# Design review: an antibody Fv against a Streptomyces GAF domain-containing protein

The starting design was an antibody Fv set against a largely helical surface of a GAF domain-containing protein from Streptomyces. All structures and binding effects described here were computed, and none was measured in a laboratory.

Target sequence, possibly one domain of the protein: MRLLGRSGDGAAAEDFGFLGLLLAGDRDIAGFVERTIGQVVAYDERRGTDLLRTLDAYFTCGMSPARTKDELHVHVNTVAQRLERVGRLLGEDWQSPARALEIQLALRLHRLSAPPRH

Starting Fv: VH: QVQLQQSGPELVRPGVSVKISCKGSGYTFKIAWMHWVKQSHAESLEWIGVIDLNDGGSNYNQKFKDKATMTVDISSSTAYLELARLTSEDSAIYYCARTGGFKMYFPYWGQGTLVTVSS VL: DIVMTQTPKFLLVSAGDKVTITCKASQSVDDMLTWYQQKPGQSPKLLIYYASNRYTGVPDRFTGSGYGTDFTFTISTVQAEDLAVYFCQQRNSDVFTFGGGTKVEIK

Predicted starting complex, target first:
Amino acid sequence: MRLLGRSGDGAAAEDFGFLGLLLAGDRDIAGFVERTIGQVVAYDERRGTDLLRTLDAYFTCGMSPARTKDELHVHVNTVAQRLERVGRLLGEDWQSPARALEIQLALRLHRLSAPPRH
Amino acid sequence: QVQLQQSGPELVRPGVSVKISCKGSGYTFKIAWMHWVKQSHAESLEWIGVIDLNDGGSNYNQKFKDKATMTVDISSSTAYLELARLTSEDSAIYYCARTGGFKMYFPYWGQGTLVTVSS
Amino acid sequence: DIVMTQTPKFLLVSAGDKVTITCKASQSVDDMLTWYQQKPGQSPKLLIYYASNRYTGVPDRFTGSGYGTDFTFTISTVQAEDLAVYFCQQRNSDVFTFGGGTKVEIK
């Protein structure tokens, strides 16, 4: 069963986000993760920051900054500053339903592919 | 657009407490944080703290933790700042201010509430 | 707390002049530096965020630059309506702090 109409012009795999992941296989999993959260991962590596951990906690805490600061044991301004940086890296629409779903999937896939911490 | 309306000026004696309000309207953001800022005659602007209008969770500048109490009436989207045991050093204009989501700069300010503490 | 040292405290200029205001942070605030304008009797107005980005509706004559500890705010061709106090603010710490302000008066 085909769920997508064909476009003759310019539908690349990354234009379909999560759906592109379902259609393309293992190489596209790494590509999907890189396109979706790669800038956050790279920023944390360069700066020694905890943006990715904060982003993961934010979604786990139901998108509540108050629960997120309590989970992470930091000031609410720290949570806000980190998530502001996430928005600058991932785009202003990062909390939209479609983007949030993609980001949460990428976070899960990233954890599964990463070496265990310590 | 976002509008912040503060309560009127207060003239009070030393040692009394005062409670000022800030009512917000016209915003569509899920993140609803209200900040309070003091503008003294001798000082520029000082950040007092932030309160979440959705659940009342708050964080204070430690300098103000024993002076200021922030509360919220969630149903009316009204934030309150109570200042305890007033002295002449508390005479200032007090502003409420809001961000647009997590962007921690302030595009939205109330008109200010002048508090004057005189003997 | 991060101390923001803002200079000069006062400028008297003619319309059409260039105004330059500086803020120096006691430690790095990256680009988390904001500029506000406060006209007499009014609340502060946001002009510049992330050190150099103009907020919506802010005229092109207002510019900002800098990163880390040294920041500059410029009015390229000052106009009579630019009479105000200008403040910088850092937002790279748990406690937000402001510069001491620069009063700009127009002859």
């Amino acid at each position: 069963m085909r769920l997508l109409g064909r476009s003759g012009d310019g539908a690349a795999a990354e234009d379909f986000g999560f759906l592109g992941l379902l259609l393309a296989g293992d190489r596209d999993i790494a590509g999907f993760v890189e396109r979706t959260i790669g800038q956050v991962v790279a920023y944390d590596e360069r700066r020694g920051t905890d943006l990715l951990r904060t982003l993961d906690a934010y979604f786990t805490c139901g998108m509540s900054p108050a629960r997120t600061k309590d989970e992470l044991h930091v000031h609410v301004n720290t949570v806000a500053q980190r998530l502001e940086r996430v928005g600058r890296l991932l785009g202003e629409d990062w909390q939209s339903p479609a983007r949030a779903l993609e980001i949460q999937l990428a976070l899960r896939l990233h954890r599964l592919s990463a070496p265990p911490r310590h | 657009q976002v509008q912040l309306q503060q309560s009127g000026p207060e003239l009070v004696r030393p040692g009394v407490s005062v409670k000022i309000s800030c009512k917000g309207s016209g915003y569509t953001f899920k993140i609803a944080w209200m900040h309070w800022v003091k503008q003294s005659h001798a000082e520029s602007l000082e950040w007092i703290g932030v309160i979440d209008l959705n659940d009342g969770g708050s964080n204070y500048n430690q300098k103000f933790k024993d002076k200021a109490t922030m509360t919220v009436d969630i149903s009316s989207s009204t934030a309150y700042l109570e200042l305890a045991r007033l002295t002449s050093e508390d005479s200032a204009i007090y502003y409420c201010a809001r961000t647009g989501g997590f962007k921690m700069y302030f595009p939205y300010w109330g008109q200010g509430t002048l508090v004057t503490v005189s003997s | 707390d991060i101390v923001m040292t803002q200079t000069p405290k006062f400028l008297l200029v003619s319309a059409g002049d260039k105004v330059t205001i500086t803020c120096k942070a006691s430690q790095s605030v990256d680009d988390m530096l904001t500029w506000y304008q406060q006209k007499p009797g009014q609340s502060p107005k946001l002009l510049i965020y992330y050190a150099s980005n103009r907020y919506t509706g802010v005229p092109d004559r207002f510019t900002g630059s800098g990163y880390g500890t040294d920041f500059t705010f410029t009015i390229s061709t000052v106009q009579a309506e630019d009479l105000a106090v200008y403040f910088c603010q850092q937002r790279n710490s748990d406690v937000f702090t402001f510069g001491g302000g620069t009063k700009v008066e127009i002859k």

Numbering runs sequentially along each chain, without an antibody numbering scheme.

Heavy-chain F102, in CDR-H3, lay in a mostly hydrophobic patch formed by target Y58, P65, A80, L83, E84 and W94. Beside it, heavy-chain W33 covered target P65, V76 and A80. The light chain made mainly polar contacts: CDR-L3 hydrogen-bonded to target N77, T78 and Q81, and light-chain D31 paired with target R85 and R88.

Each step was compared with the parent, meaning the best design up to that point.

## 1. Heavy-chain G57A

As a variant of the parent, heavy-chain G57A was predicted to bind about equally well. The CDR-H2 glycine had no steady target contact, and the added methyl group only grazed target A66, apparently too little to matter. The mutation was not kept.

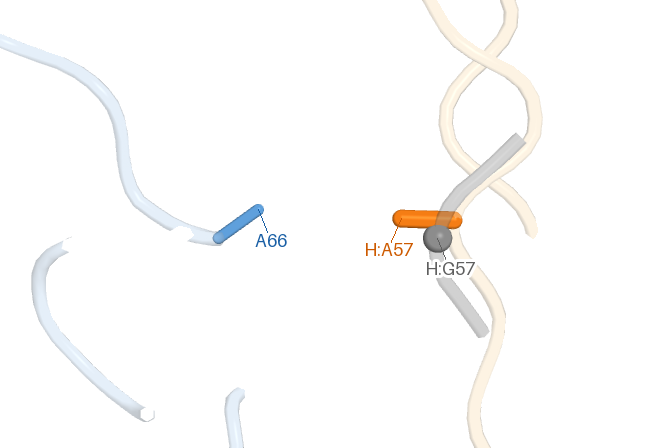
Heavy-chain G57A near target A66, with the old side chain in gray, the new one in orange and target residues in blue. In every panel, a dashed line is a polar contact in that particular model; the text counts only contacts that most of the models share.

## 2. Heavy-chain Y105G

Engineered into the parent, heavy-chain Y105G greatly loosened predicted binding. The tyrosine had only brushed target E84, yet the variant could not be placed reliably on the target. So small a contact does not explain the loss. The ring may have supported CDR-H3, which glycine would also make more flexible. The tyrosine stayed.

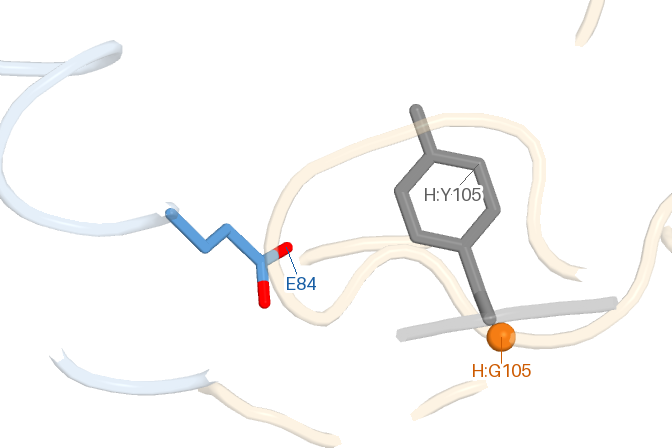
Heavy-chain Y105G and target E84, with the variant laid onto the parent's pose.

## 3. Light-chain D30Y

Predicted affinity after light-chain D30Y was reduced. This CDR-L1 aspartate had no steady partner, and the variant's placement was uncertain, so the contacts gave no explanation. Possibly a negative charge suited the arginine-rich target surface nearby better than a bulky ring did. The mutation was dropped.

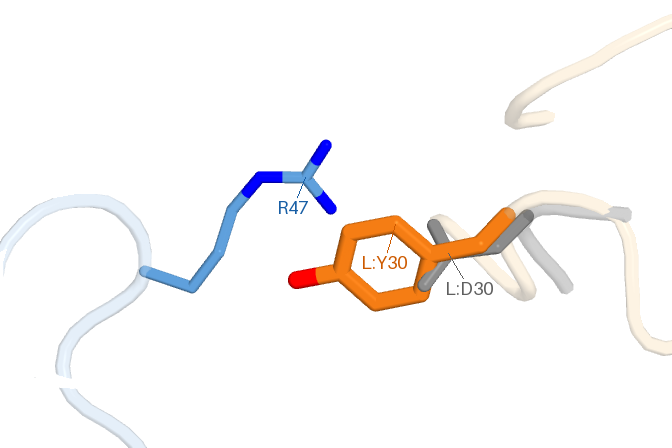
Light-chain D30Y near target R47.

## 4. Heavy-chain F102T

With heavy-chain F102T, affinity was expected to decrease. The phenylalanine had reached across the patch from target Y58 and P65 to L83 and W94, whereas the variant had no dependable binding arrangement. A short, partly polar threonine probably could not cover that surface. The parent was retained.

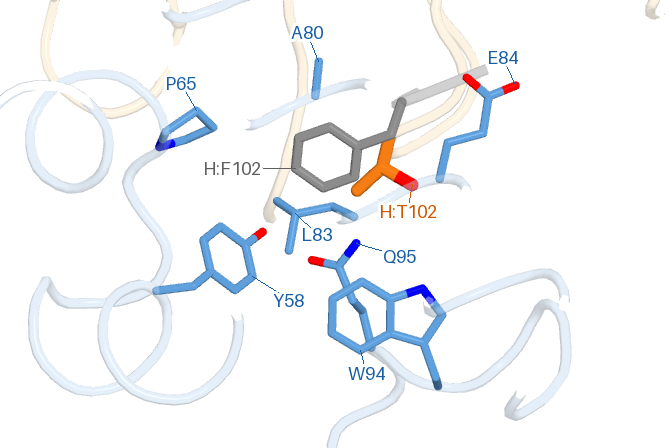
Heavy-chain F102T among target Y58, P65, A80, L83, E84, W94 and Q95.

## 5. Light-chain N92L

With light-chain N92L in place, the Fv was predicted to bind worse. The asparagine had made only marginal contact with target Q81, and the variant's position was unresolved. Its neighbours, light-chain R91 and S93, both hydrogen-bonded to that glutamine through backbone atoms, so leucine may have disturbed the shape of CDR-L3. It was not kept.

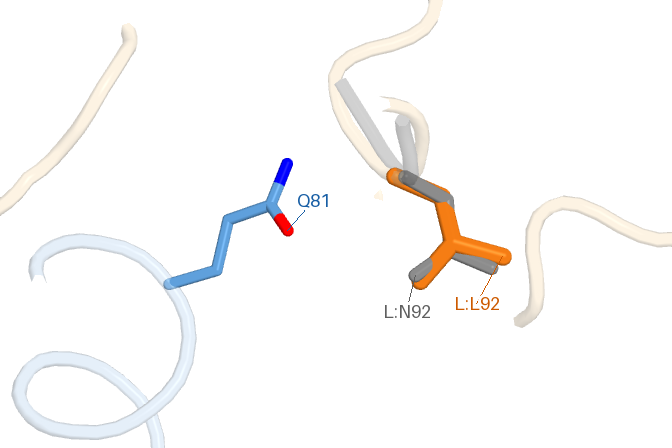
Light-chain N92L beside target Q81.

## 6. Heavy-chain D55L + K103A + Y105R and light-chain R91Q

The variant carrying heavy-chain D55L + K103A + Y105R and light-chain R91Q was a weaker binder in the prediction, with no trustworthy placement. The mutations removed the charges behind the salt bridges from heavy-chain K103 to target E92 and from light-chain R91 to target E84. Heavy-chain D55 and Y105 had only skimmed target A66 and E84, respectively. Lost charge pairing or an altered CDR-H3 could have been responsible, but no mutation was isolated. All were discarded.

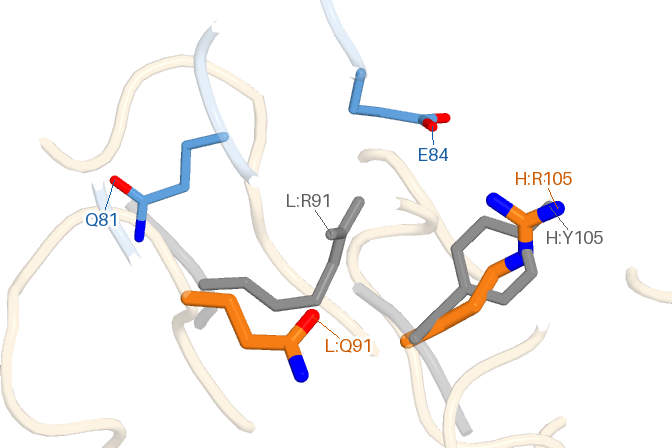
Light-chain R91Q and heavy-chain Y105R with target Q81 and E84.

## 7. Heavy-chain F102P

Introducing heavy-chain F102P loosened modelled binding. The phenylalanine's broad contact around target L83 and W94 gave way to an uncertain pose. Proline is nonpolar but compact, and it constrains the backbone. Together with step 4, this suggested that the position needed reach as well as hydrophobicity. The phenylalanine remained.

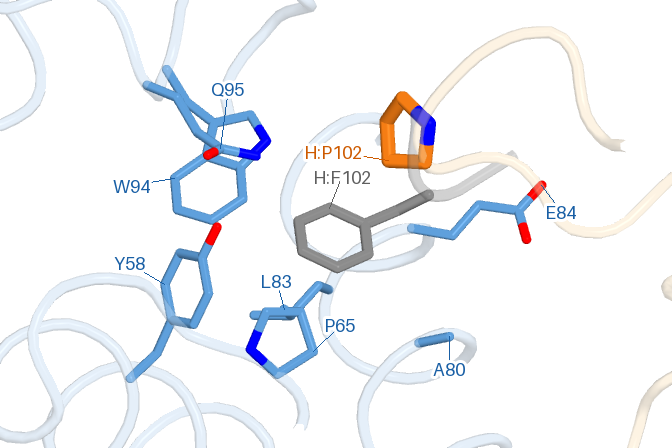
Heavy-chain F102P among target Y58, P65, A80, L83, E84, W94 and Q95.

## 8. Heavy-chain N59Q + F102D + Y105R and light-chain D30W

Computed affinity after heavy-chain N59Q + F102D + Y105R and light-chain D30W was sharply reduced, and no reliable complex emerged. Heavy-chain N59 had rested against target K69, H75 and V76, while the other positions had all fared poorly when changed singly. An aspartate at heavy-chain 102 would bring negative charge into the hydrophobic patch beside target E84. That was a plausible liability, though its share of the loss was unknown. None was kept.

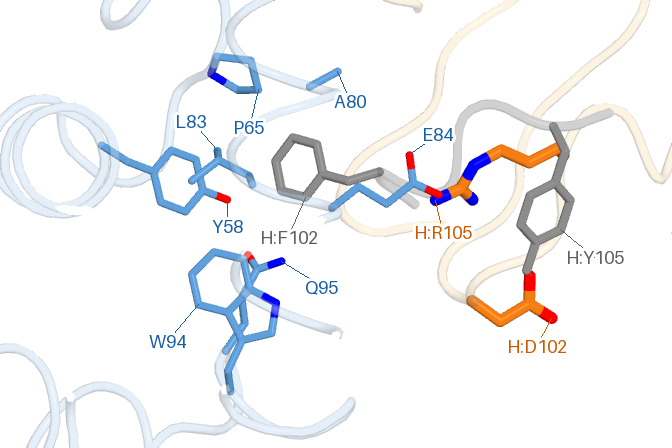
Heavy-chain F102D + Y105R, laid onto the parent's pose, with target Y58, P65, A80, L83, E84, W94 and Q95.

## 9. Heavy-chain M104Q

With heavy-chain M104Q, affinity was expected to increase. The CDR-H3 methionine had lain against target A80. Glutamine, similar in length, kept that contact and added a hydrogen bond to target N77. An amide tip probably suited this polar border of the hydrophobic patch better than a thioether. This variant became the parent.

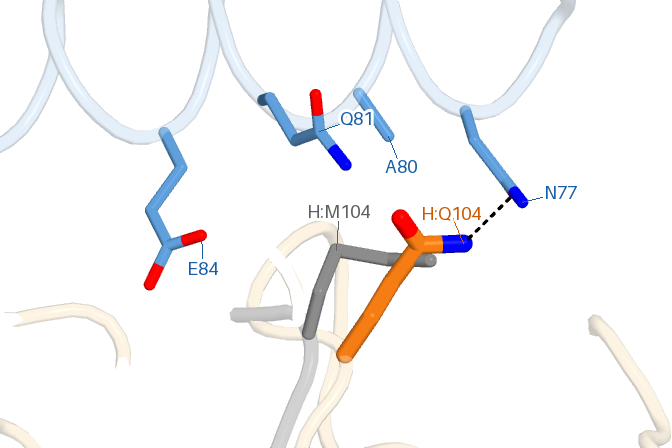
Heavy-chain M104Q with target N77, A80, Q81 and E84.

## 10. Heavy-chain W33F

With heavy-chain W33F in place, the Fv was predicted to bind far better. The smaller CDR-H1 ring kept the tryptophan's contacts with target P65 and V76 but gave up A80. Elsewhere, heavy-chain D55 gained a hydrogen bond to target S64, and light-chain D31 lost its salt bridge to target R85. These exchanges hardly explained so large a gain, though less bulk may have let the Fv settle more comfortably. The mutation was carried forward.

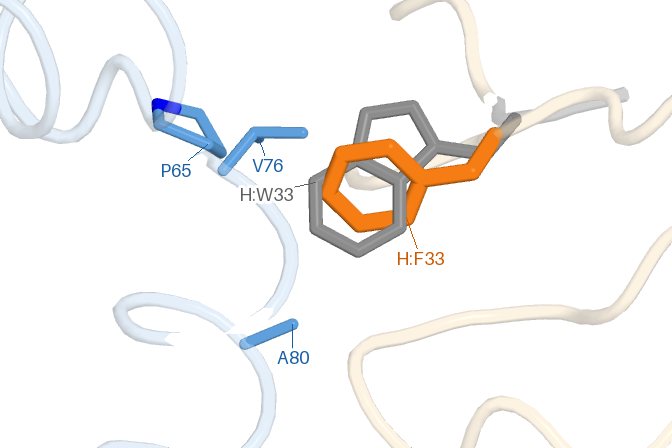
Heavy-chain W33F with target P65, V76 and A80.

## 11. Heavy-chain I31D

As a variant of the new parent, heavy-chain I31D was a weaker predicted binder. The CDR-H1 isoleucine had leaned on target P65, while aspartate made no steady contact. A proline ring offers nonpolar surface and no hydrogen-bond donor, so the carboxylate probably had nothing to engage. The isoleucine stayed.

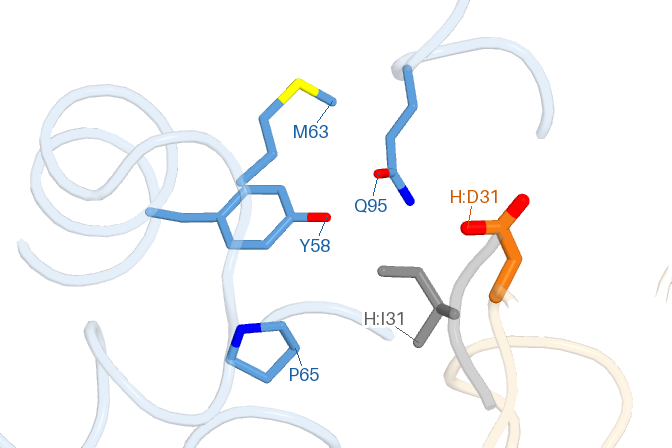
Heavy-chain I31D near target Y58, M63, P65 and Q95.

## 12. Heavy-chain S58T

Engineered into the parent, heavy-chain S58T loosened predicted binding. Serine and threonine both made only glancing contact with target K69, so the contacts did not account for the difference. The mutation was set aside.

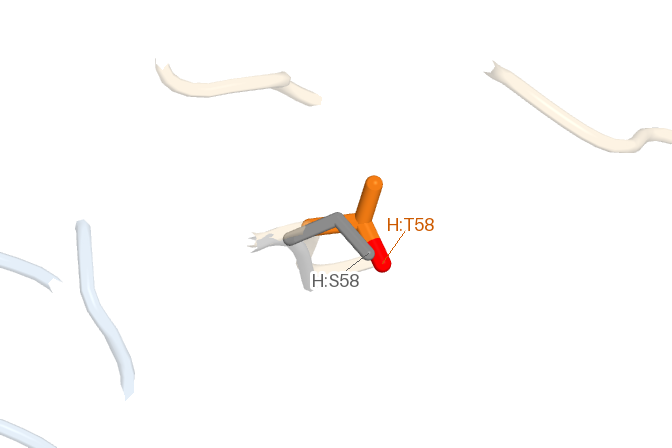
Heavy-chain S58T, with no target residue close enough to be drawn.

## 13. Heavy-chain D55E + G57A + S58T and light-chain R91T

Predicted affinity after heavy-chain D55E + G57A + S58T and light-chain R91T was improved. The longer heavy-chain E55 kept the hydrogen bond to target S64, lay against A66 and reached R67 for a new salt bridge. Heavy-chain A57 nestled against target A66 and V76, where glycine had only brushed A66 and K69. At heavy-chain 58, the faint contact moved from target K69 to V76. Light-chain T91 lost the arginine's salt bridge to target E84 but kept the backbone hydrogen bond to Q81.

Neighbouring contacts shifted too. Heavy-chain V50 replaced heavy-chain W47 against target N77. Heavy-chain N59 gave up target K69 and its bond to the V76 backbone, and hydrogen-bonded to H75 and N77 instead.

A closer CDR-H2 fit was a plausible cause, but no single mutation could be credited. On their own, G57A had been neutral in an earlier parent and S58T unfavorable in this one. The whole set was carried forward.

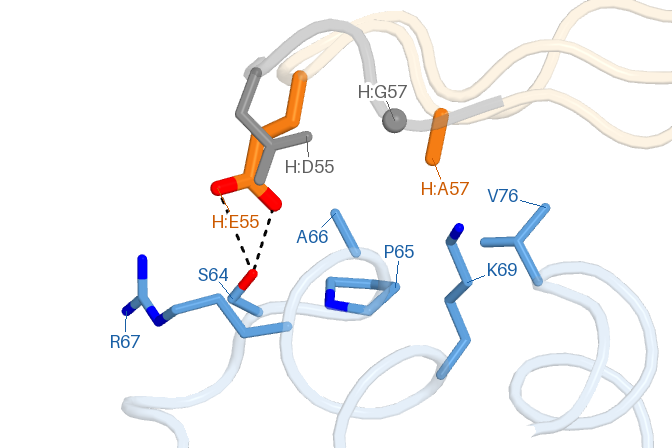
Heavy-chain D55E + G57A with target S64, P65, A66, R67, K69 and V76.

## 14. Light-chain T91S

With light-chain T91S, affinity was expected to stay about the same. Both residues made the backbone hydrogen bond to target Q81, which evidently did not need threonine's methyl group. The parent kept its threonine.

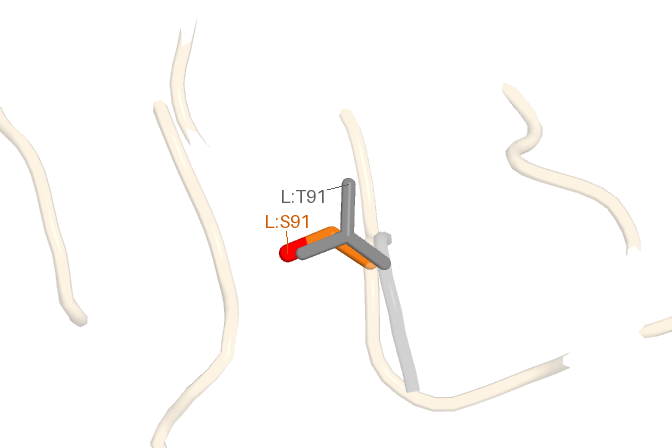
Light-chain T91S, with no target residue near enough to be shown.

## 15. Heavy-chain F33Y + K103I and light-chain D31R + S93E

With heavy-chain F33Y + K103I and light-chain D31R + S93E, the Fv was predicted to bind far worse, and its position became uncertain. In the parent, heavy-chain K103 now paired with target E84, and light-chain D31 with both R85 and R88. Isoleucine removed the first pairing, and arginine would set like charges together at the second. Tyrosine added a hydroxyl where heavy-chain F33 met target P65 and A80, and glutamate added charge where light-chain S93 bonded to target Q81. The charge reversal was a likely contributor but was not tested alone. All were dropped.

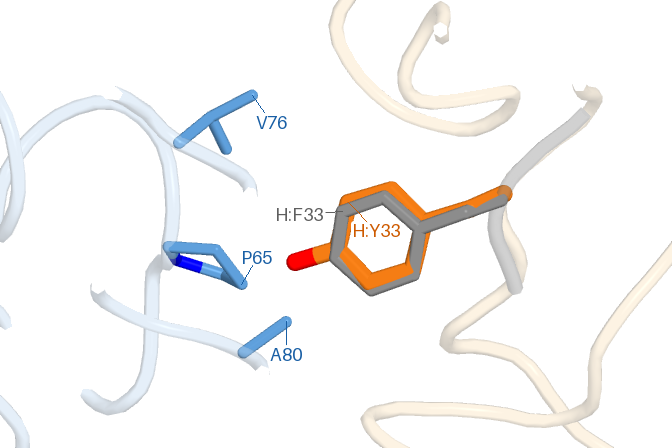
Heavy-chain F33Y, laid onto the parent's pose, with target P65, V76 and A80.

## 16. Heavy-chain E55H + N59S + F102M and light-chain N92S

The variant with heavy-chain E55H + N59S + F102M and light-chain N92S was a weaker predicted binder. Heavy-chain H55 still touched target A66 but lost the links to S64 and R67. Heavy-chain S59 stayed against target H75, trading the hydrogen bonds to H75 and N77 for one to the V76 backbone. Heavy-chain M102 covered most of the hydrophobic patch but missed target W94. Light-chain S92, like the asparagine, only grazed target Q81.

Heavy-chain A57 also lost target V76, while heavy-chain W47 and light-chain F96 gained contact with target N77. Several small losses may have added up, and the parent was retained.

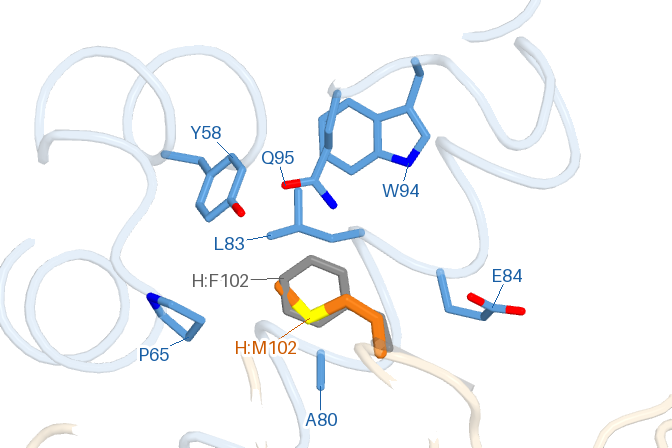
Heavy-chain F102M among target Y58, P65, A80, L83, E84, W94 and Q95.

## The resulting design

The best design came from step 13 and carried heavy-chain W33F + D55E + G57A + S58T + M104Q and light-chain R91T. It was predicted to bind far better than the start, with a confidently modelled interface.

Final Fv: VH: QVQLQQSGPELVRPGVSVKISCKGSGYTFKIAFMHWVKQSHAESLEWIGVIDLNEGATNYNQKFKDKATMTVDISSSTAYLELARLTSEDSAIYYCARTGGFKQYFPYWGQGTLVTVSS VL: DIVMTQTPKFLLVSAGDKVTITCKASQSVDDMLTWYQQKPGQSPKLLIYYASNRYTGVPDRFTGSGYGTDFTFTISTVQAEDLAVYFCQQTNSDVFTFGGGTKVEIK

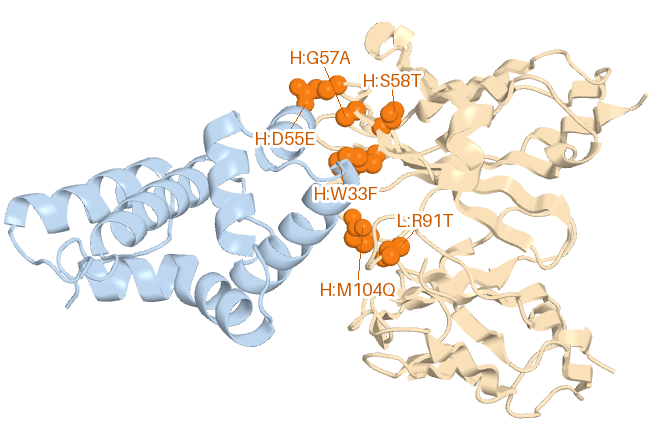
The whole final complex, with the target in pale blue, the Fv in pale orange and side chains that differ from the start as orange spheres.

## What this target wants

The predictions favored a large aromatic side chain at heavy-chain 102, spanning the patch around target Y58, L83 and W94. Against target P65, they favored nonpolar residues: isoleucine over aspartate at heavy-chain 31, and phenylalanine over tryptophan at heavy-chain 33. Glutamine was preferred to methionine at heavy-chain 104, although it finally lay against target Q81 and E84 without its earlier bond to N77.

Around that core, the favored design matched the target's charges. Heavy-chain E55 met target R67, heavy-chain K103 met E84, and light-chain D31 met R85 and R88. Light-chain D30 also paired with target R47 in the final model. Heavy-chain N59 and CDR-L3 supplied hydrogen bonds along target H75 to Q81, with threonine or serine equally acceptable at light-chain 91. Many of these preferences rested on combined mutations or modelled contacts and were therefore less certain.

The predictions argued against short side chains at heavy-chain 102 and, more tentatively, against removing or reversing the paired charges. They also disfavored glycine for heavy-chain Y105, tyrosine for light-chain D30 and leucine for light-chain N92, even though those residues had made little or no target contact when they were changed.